The target is the bacterial pyruvate synthase subunit PorC.

Target sequence: MRYMDSIIAGFGGQGVMLIGNLLAYAGMKDGLNVTYIPVYGPEMRGGTANCTVVLSEEDIGSPIIRCPKSLIAMNRPSLDKFQPRVVDNGIHIINSSLIDMDLADTARLKCFGVPCNDIADELGNTRMANMVAIGAFVQASGIIPLDAVIGSLENVISPRYHKLIPANTKAIEAGAKHVA

Starting nanobody, numbered sequentially along the chain: EVQLVESGGGVVQPGRSLRLSCAASGFTLSDYFMHWVRQAPGKGLEWIGNINPNGFALYNPSLKSLVTISRDDSTNTLYLQMNSLRAEDTAIYYCARQIGYLYDDPDNRGVFDSWGKGTLVTVSS

The predicted pose of the binder on its target:
């Protein structure tokens, strides 16, 4: 039975909510029950922004996850806030472009340092760091096929951005390769 | 100027249905993820669901069987259909626009950059 829950956190401008939205849509298209809950609060004023995604073959009883099985941390404040909450042996995707890996709790968690901004910049646009992160997460967790995420881009983003799909696909693939 | 105006609230008996509207101006609804959120008396904000640019909706699982979010692009209007209303559905209902670009927002604003003023729904027998 497939199950994963994740907190996805970073600065409000790092596309954290799009990571969550894309993961939820791709999970639903791959036959999972999904929840997506953005957190409104102090994060809305320039601090961390986060959302919670649950992907499950069974019905989801509560979308509120206090101790997540996985975390995508896009910046240092998000790591500081959410890393202690991840369950033992949980998956932790860490944006090592912005986060010193010495901060990773590697004794307790399955940590993957992914230099999301550096990879995105090498591919021609640093703003694709969020797509690198979701690619790494999907590869590390195995919750859904990578192609389910890639195939979902056209259905999640505005048509005016569809010309960017090939570049974002490469970013997703590069993130997956980094943790493979 | 970005504006979101909710309407359609009022007093309704339990078990009935109600459709709320959110009229948007200053932007195209289908370019953004749009959300419905509510706040019951004395409670915090509760997320109801959203609709993405291509019309796909996600819902709070506790409400999924009771609500439907839709959009009419020709009138730039977002809708929330609510069925089988209960006393606990009494709340102020808001629509909100998500910053949902693929690229970073250079102003580092939060998750929702625009909100309506809300419309009150009272479910009372």
């Amino acid at each position: 039975m497939r199950y994963m829950d994740s907190i996805i956190a970073g600065f409000g401008g790092q596309g954290v909510m799009l990571i969550g939205n894309l993961l939820a849509y791709a999970g639903m298209k791959d036959g999972l029950n999904v929840t997506y809950i953005p957190v409104y609060g102090p994060e809305m004023r320039g601090g961390t922004a986060n959302c919670t995604v649950v992907l499950s073959e069974e019905d989801i009883g509560s979308p509120i996850i206090r101790c997540p099985k996985s975390l995508i941390a896009m910046n240092r404040p998000s790591l500081d806030k959410f890393q202690p909450r991840v369950v033992d042996n949980g998956i932790h995707i860490i944006n090592s472009s912005l986060i010193d890996m010495d901060l990773a709790d590697t004794a307790r968690l399955k940590c993957f340092g992914v230099p999301c901004n550096d990879i995105a910049d090498e591919l021609g646009n640093t703003r694709m760091a969020n797509m690198v992160a979701i690619g790494a997460f999907v590869q590390a967790s195995g919750i859904i096929p990578l192609d389910a995420v890639i195939g979902s881009l056209e259905n999640v983003i505005s048509p005016r951005y569809h010309k960017l799909i090939p570049a974002n696909t490469k970013a997703i693939e590069a993130g997956a390769k980094h943790v493979a | 100027e970005v504006q979101l105006v909710e309407s359609g609230g009022g007093v309704v008996q339990p078990g009935r249905s109600l459709r709320l509207s959110c009229a948007a101006s200053g932007f195209t609804l289908s370019d953004y993820f749009m959300h419905w959120v509510r706040q019951a008396p004395g409670k915090g904000l509760e997320w109801i669901g959203n609709i993405n640019p291509n019309g796909f909706a996600l819902y709070n699982p506790s409400l999924k069987s009771l609500v439907t979010i839709s959009r009419d692009d020709s009138t730039n209007t977002l809708y929330l259909q609510m069925n089988s209303l209960r006393a606990e559905d009494t709340a102020i209902y808001y629509c909100a626009r998500q910053i949902g670009y693929l690229y970073d927002d250079p102003d580092n604003r939060g998750v929702f950059d625009s909100w309506g003023k809300g419309t009150l729904v009272t479910v009372s027998s």

All structures and effects on binding described here are computational predictions, not measurements.

The first candidate combines Q98Y and D104I in CDR3, and computed binding goes down sharply. In the starting binder, Gln98 hydrogen-bonds to target Asn21 and Asp104 rests against target Gly13. The mutant cannot be placed reliably, so its contacts are unknown. A bulky ring at 98 or a branched hydrophobe at 104 could each be responsible.

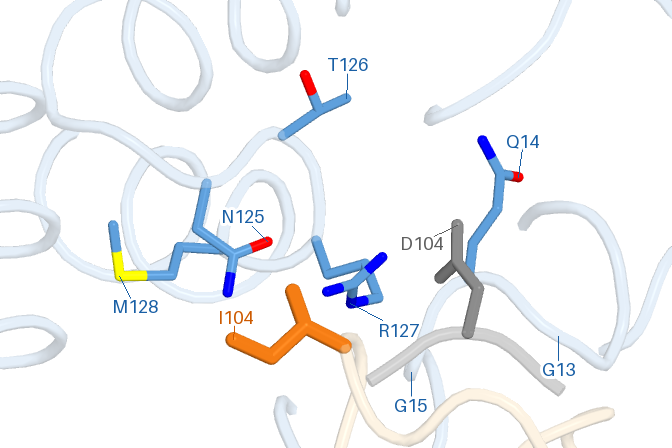
D104I overlaid on the earlier pose near target Gly13 and Arg127, with the old side chain gray, the new one orange and target residues blue. Only one of the repeated predictions is pictured each time, with dashes for its possible hydrogen bonds; the text goes by what most predictions agree on, which may be fewer bonds.

V111M, also in CDR3, is predicted to be neutral. Valine touches target Met17 and Met44, whereas the longer methionine keeps Met17 and reaches target Pro38 and Ala49 in place of Met44. One set of nonpolar contacts seems to substitute for another, and the parent sequence is unchanged.

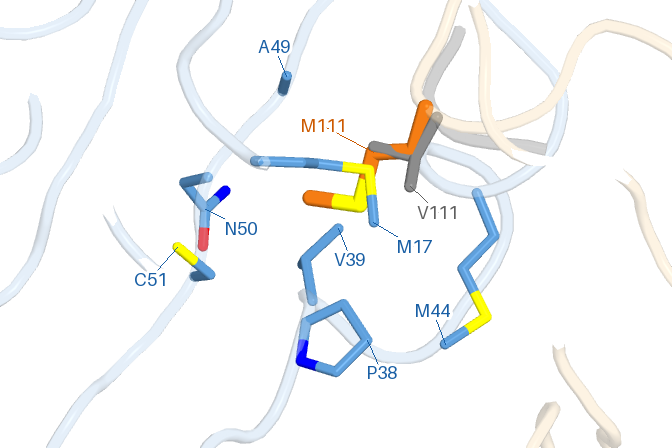
V111M among target Met17, Pro38, Met44 and Ala49.

The CDR2 mutation F56S is predicted to be deleterious. Phenylalanine lies against Tyr25 and Met28 on a target helix, while the small, polar serine only grazes Tyr25. Uncovering this hydrophobic patch probably accounts for the loss.

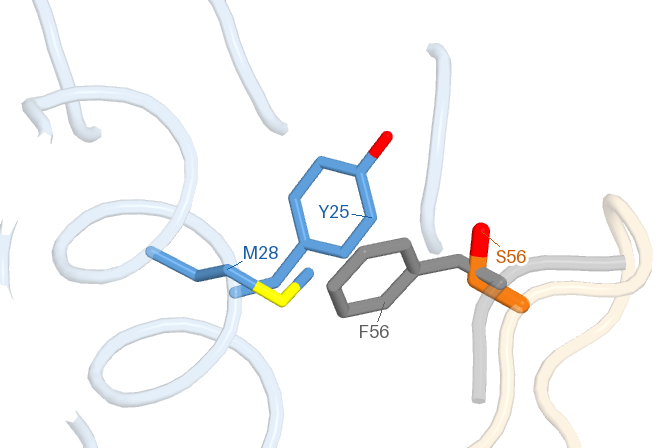
F56S beside target Tyr25 and Met28.

With D31Q in CDR1 and Q98F in CDR3, computed binding falls steeply. Binder Asp31 ordinarily forms a salt bridge with target Arg160 and a hydrogen bond to target Ser158. Glutamine lacks the charge for that bridge, and phenylalanine may crowd the helix around target Asn21. No dependable complex emerges, and the two effects cannot be separated.

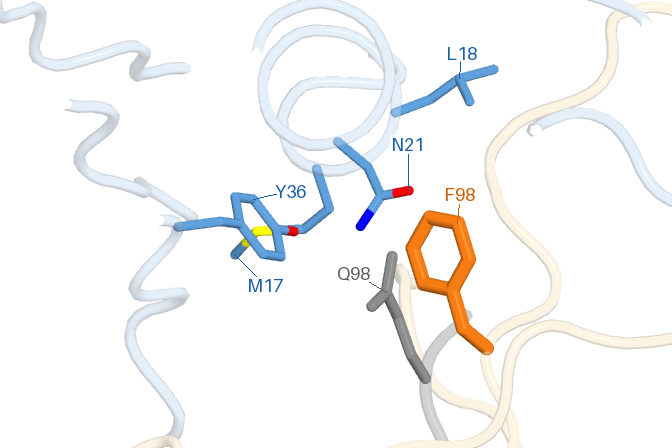
Q98F with target Met17, Leu18, Asn21 and Tyr36.

Y101V in CDR3 leaves computed binding about where it was. The tyrosine only brushes target Leu18 and Tyr161, and valine retains a marginal contact with Leu18. In this parent sequence, the ring apparently contributes little.

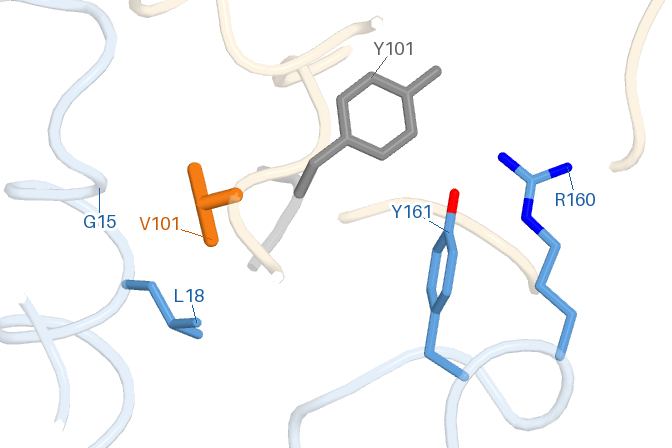
Y101V near target Leu18 and Tyr161.

N54D in CDR2 is predicted to be neutral. Asparagine hydrogen-bonds to the target backbone at Glu154, Asn155 and Ile157, while aspartate, lacking the amide donor, bonds only to Asn155. Elsewhere, binder Tyr101 gains a hydrogen bond to target Asn168 and binder Tyr103 loses its packing, so gains and losses may cancel.

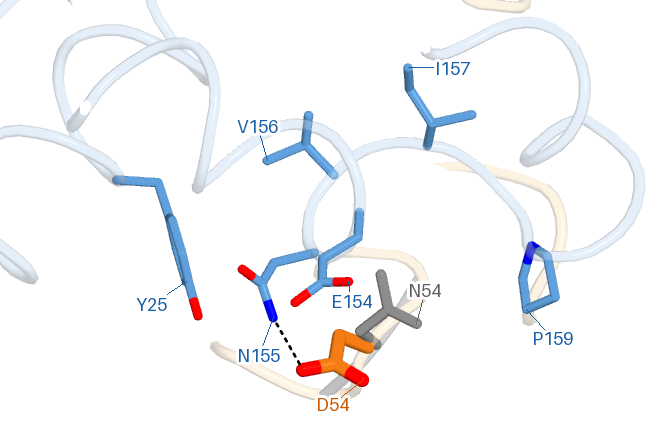
N54D alongside target Glu154, Asn155 and Ile157.

Computed binding goes down with P53F in CDR2. Proline sits against target loop residues Ile157 and Ser158, and phenylalanine extends this contact to Val156 and Pro159. However, the neighboring binder Asn54 loses its hold on target Asn155, and binder Phe33 leaves target Leu18. The larger residue seems to gain surface at its neighbors' expense.

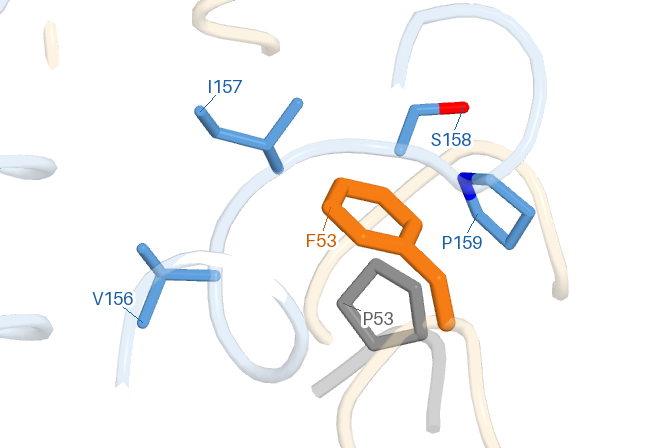
P53F against target Val156, Ile157, Ser158 and Pro159.

The CDR1 mutation H35V is predicted to be strongly deleterious. Histidine makes only glancing contact with target Tyr36 and Pro38, yet the valine candidate has no trustworthy bound structure. These contacts do not explain the loss; the histidine may instead support the shape of the binder's own surface.

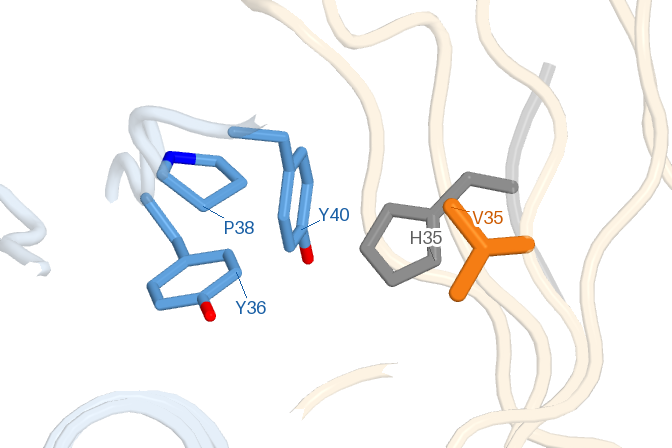
H35V near target Tyr36, Pro38 and Tyr40.

Pairing F33V in CDR1 with Y101F in CDR3 lowers computed binding. Binder Phe33 nestles among target Leu18, Asn21 and Val156, a span that valine is probably too short to cover, while position 101 loses only a hydroxyl. The candidate's placement is uncertain, and this pair alone cannot show which mutation matters.

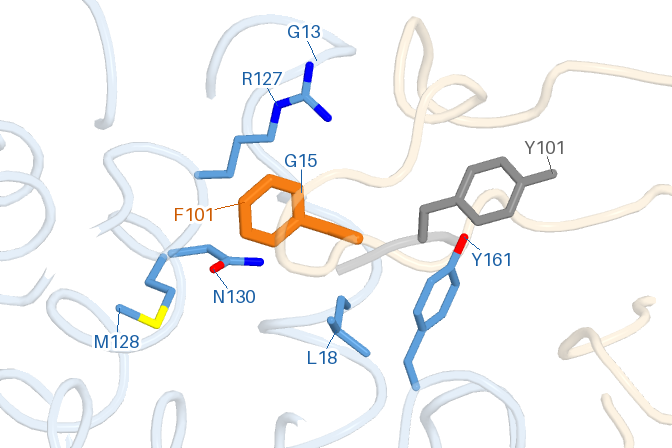
Y101F with target Gly13, Leu18, Arg127 and Tyr161.

F33L by itself sends computed binding far down and leaves no credible pose. Leucine is still hydrophobic, so the site between target Leu18, Asn21 and Val156 appears to need the size or flat face of an aromatic ring.

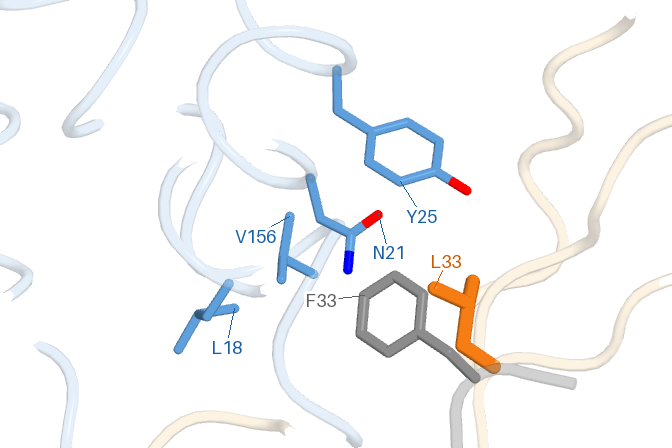
F33L among target Leu18, Asn21, Tyr25 and Val156.

Y101F alone is predicted to be neutral. Phenylalanine settles against target Tyr161, which the tyrosine merely skims, but brings no net advantage. This points to F33V as the likely cause of the earlier pair's loss. The starting binder remains the parent sequence.

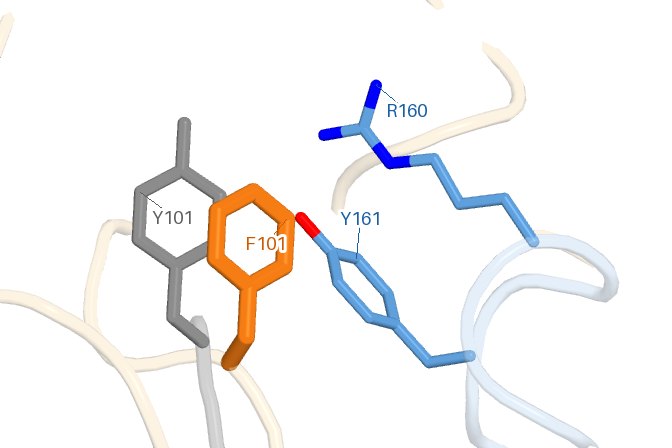
Y101F beside target Arg160 and Tyr161.

Q98E in CDR3 is predicted to be strongly beneficial, and this candidate becomes the parent sequence. Glutamate gives up the hydrogen bond to target Asn21 and lies against target Met17. Binder framework residues Val37 and Leu45 take over target Met44 from binder Val111, and binder Ile99 meets target Gly12, while binder Tyr103 loosens from target Asn125 and Arg127. Glutamate adds charge without bulk but forms no salt bridge with the target, so the gain may come from this wider resettling.

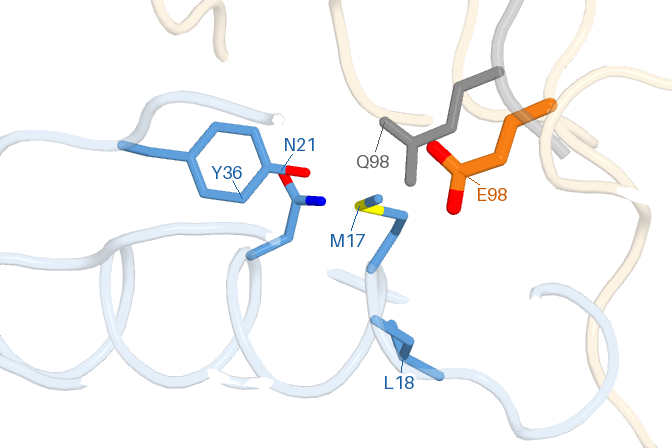
Q98E with target Met17, Leu18, Asn21 and Tyr36.

On this background, F56L in CDR2 lowers computed binding greatly. Leucine still contacts target Tyr25 and adds a backbone hydrogen bond to it, but no longer reaches target Met28. As with serine, the result suggests that this position needs to cover both helix residues.

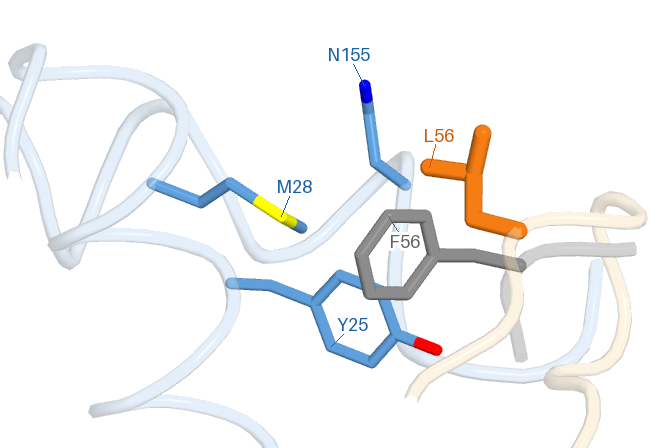
F56L near target Tyr25, Met28 and Asn155.

The candidate carrying N52R in CDR2 and Y103H in CDR3 is predicted to be highly deleterious. Asparagine's hydrogen bond to the target Asn155 backbone gives way to arginine contacts with target Tyr25 and the Asn21 backbone. Position 103 shifts from a faint contact with target Arg127 onto target Gly13. Binder Asn54 also loses its bonds to the target backbone at Glu154 and Ile157. Either mutation could drive the decline.

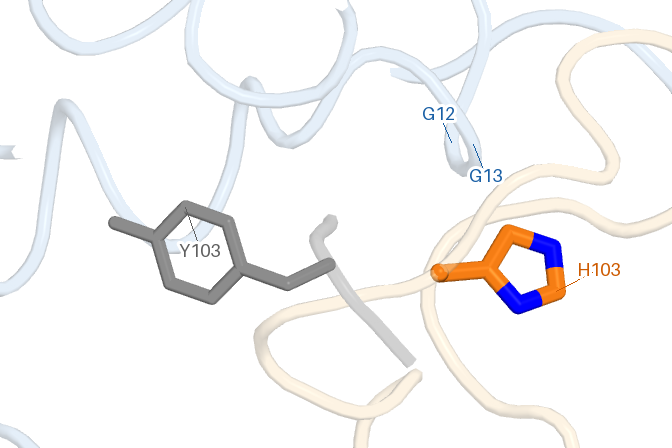
Y103H near target Gly12 and Gly13, with the old binder overlaid on the new pose.

L58N in CDR2 together with I99V in CDR3 brings a large drop in computed binding. Binder Leu58 normally covers target Ala24 and Tyr36, and binder Ile99 touches target Gly12. Both mutations remove nonpolar surface, a plausible cause, although the complex is too uncertain to inspect and neither change is isolated.

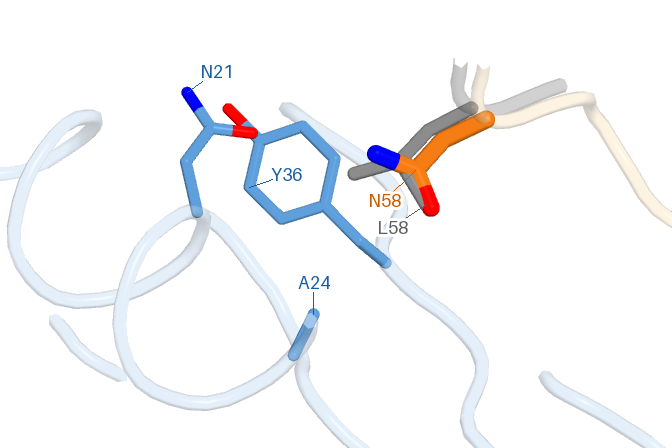
L58N beside target Asn21, Ala24 and Tyr36.

L102G in CDR3 is predicted to be deleterious. Leucine and glycine make the same backbone hydrogen bond to target Arg127, so the contacts offer no explanation. Glycine's flexibility may make the loop harder to hold in its bound shape.

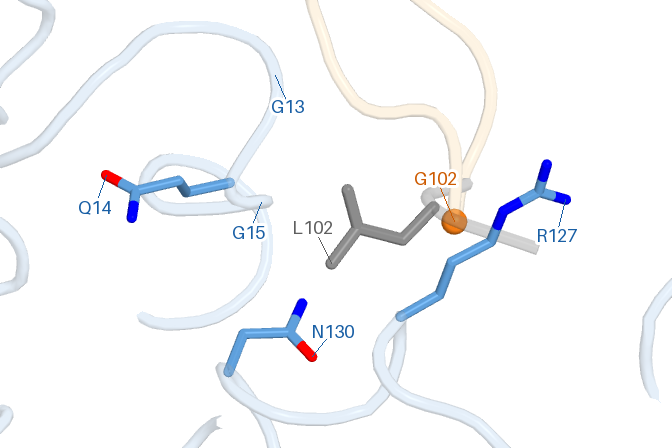
L102G with target Gly13, Arg127 and Asn130.

Computed binding goes down heavily with D31T in CDR1. Threonine loses the salt bridge to target Arg160 and the hydrogen bond to target Ser158, which it now scarcely reaches. New contacts from binder His35 and Trp47 to target Tyr40 do not compensate, suggesting that the acidic side chain is an important anchor.

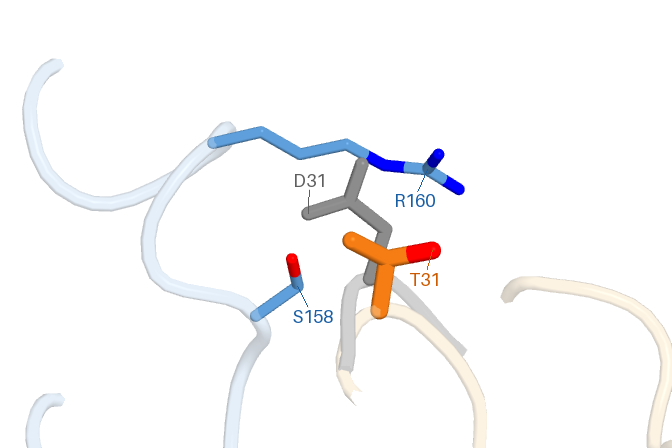
D31T beside target Ser158 and Arg160.

Combining N52F in CDR2 with D105S in CDR3 makes computed binding go up, and both mutations are kept. Phenylalanine trades the hydrogen bond to the target Asn155 backbone for packing against target Asn21, Tyr25 and Val156. Binder Ser105 lightly touches target Arg127, whereas aspartate had no stable partner. Binder Asn54 again loses its bonds to target Glu154 and Ile157, so these appear dispensable. The ring bridging two target helices is a plausible source of the gain, but neither mutation is tested alone.

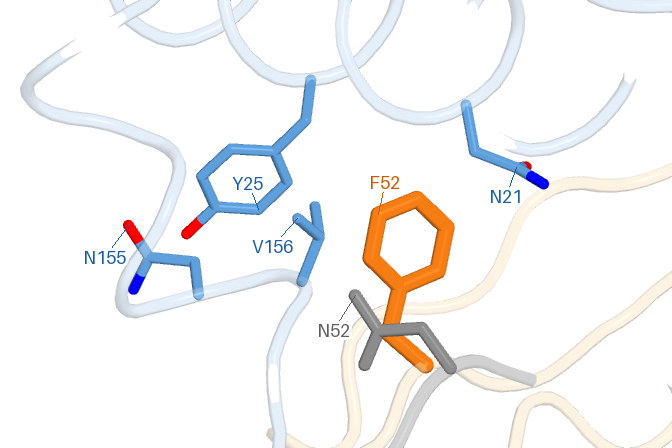
N52F among target Asn21, Tyr25, Asn155 and Val156.

The best design carries Q98E, N52F and D105S, and its computed binding is far above that of the starting nanobody.

Final sequence: EVQLVESGGGVVQPGRSLRLSCAASGFTLSDYFMHWVRQAPGKGLEWIGNIFPNGFALYNPSLKSLVTISRDDSTNTLYLQMNSLRAEDTAIYYCAREIGYLYDSPDNRGVFDSWGKGTLVTVSS

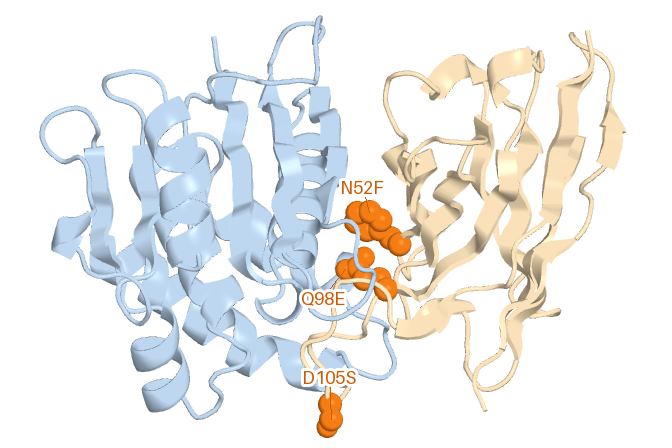
The final complex, with the target pale blue, the binder pale orange and the side chains changed by N52F, Q98E and D105S as orange spheres.

The predictions favor a binder that covers the helices of PorC with aromatic rings: Phe33 against target Leu18, Asn21 and Val156, Phe56 across target Tyr25 and Met28, and probably Phe52, introduced together with Ser105, between them. They also favor two acidic binder residues, Asp31 paired with target Arg160 and Glu98 beside target Met17. Around these, binder Trp47, Leu58 and Pro61 lie along the target strand from Thr35 to Pro38, while binder Leu45, Phe112 and Trp115 gather around target Met44.

The predictions disfavor smaller, nonaromatic residues at binder positions 33 and 56, loss of the charge at 31, and valine at 35, phenylalanine at 53 or glycine at 102. Aromatic residues at 98, arginine at 52 and asparagine at 58 are also suspect, though they appear only in double mutants. The single mutations tried at 54, 101 and 111 are tolerated without predicted gain.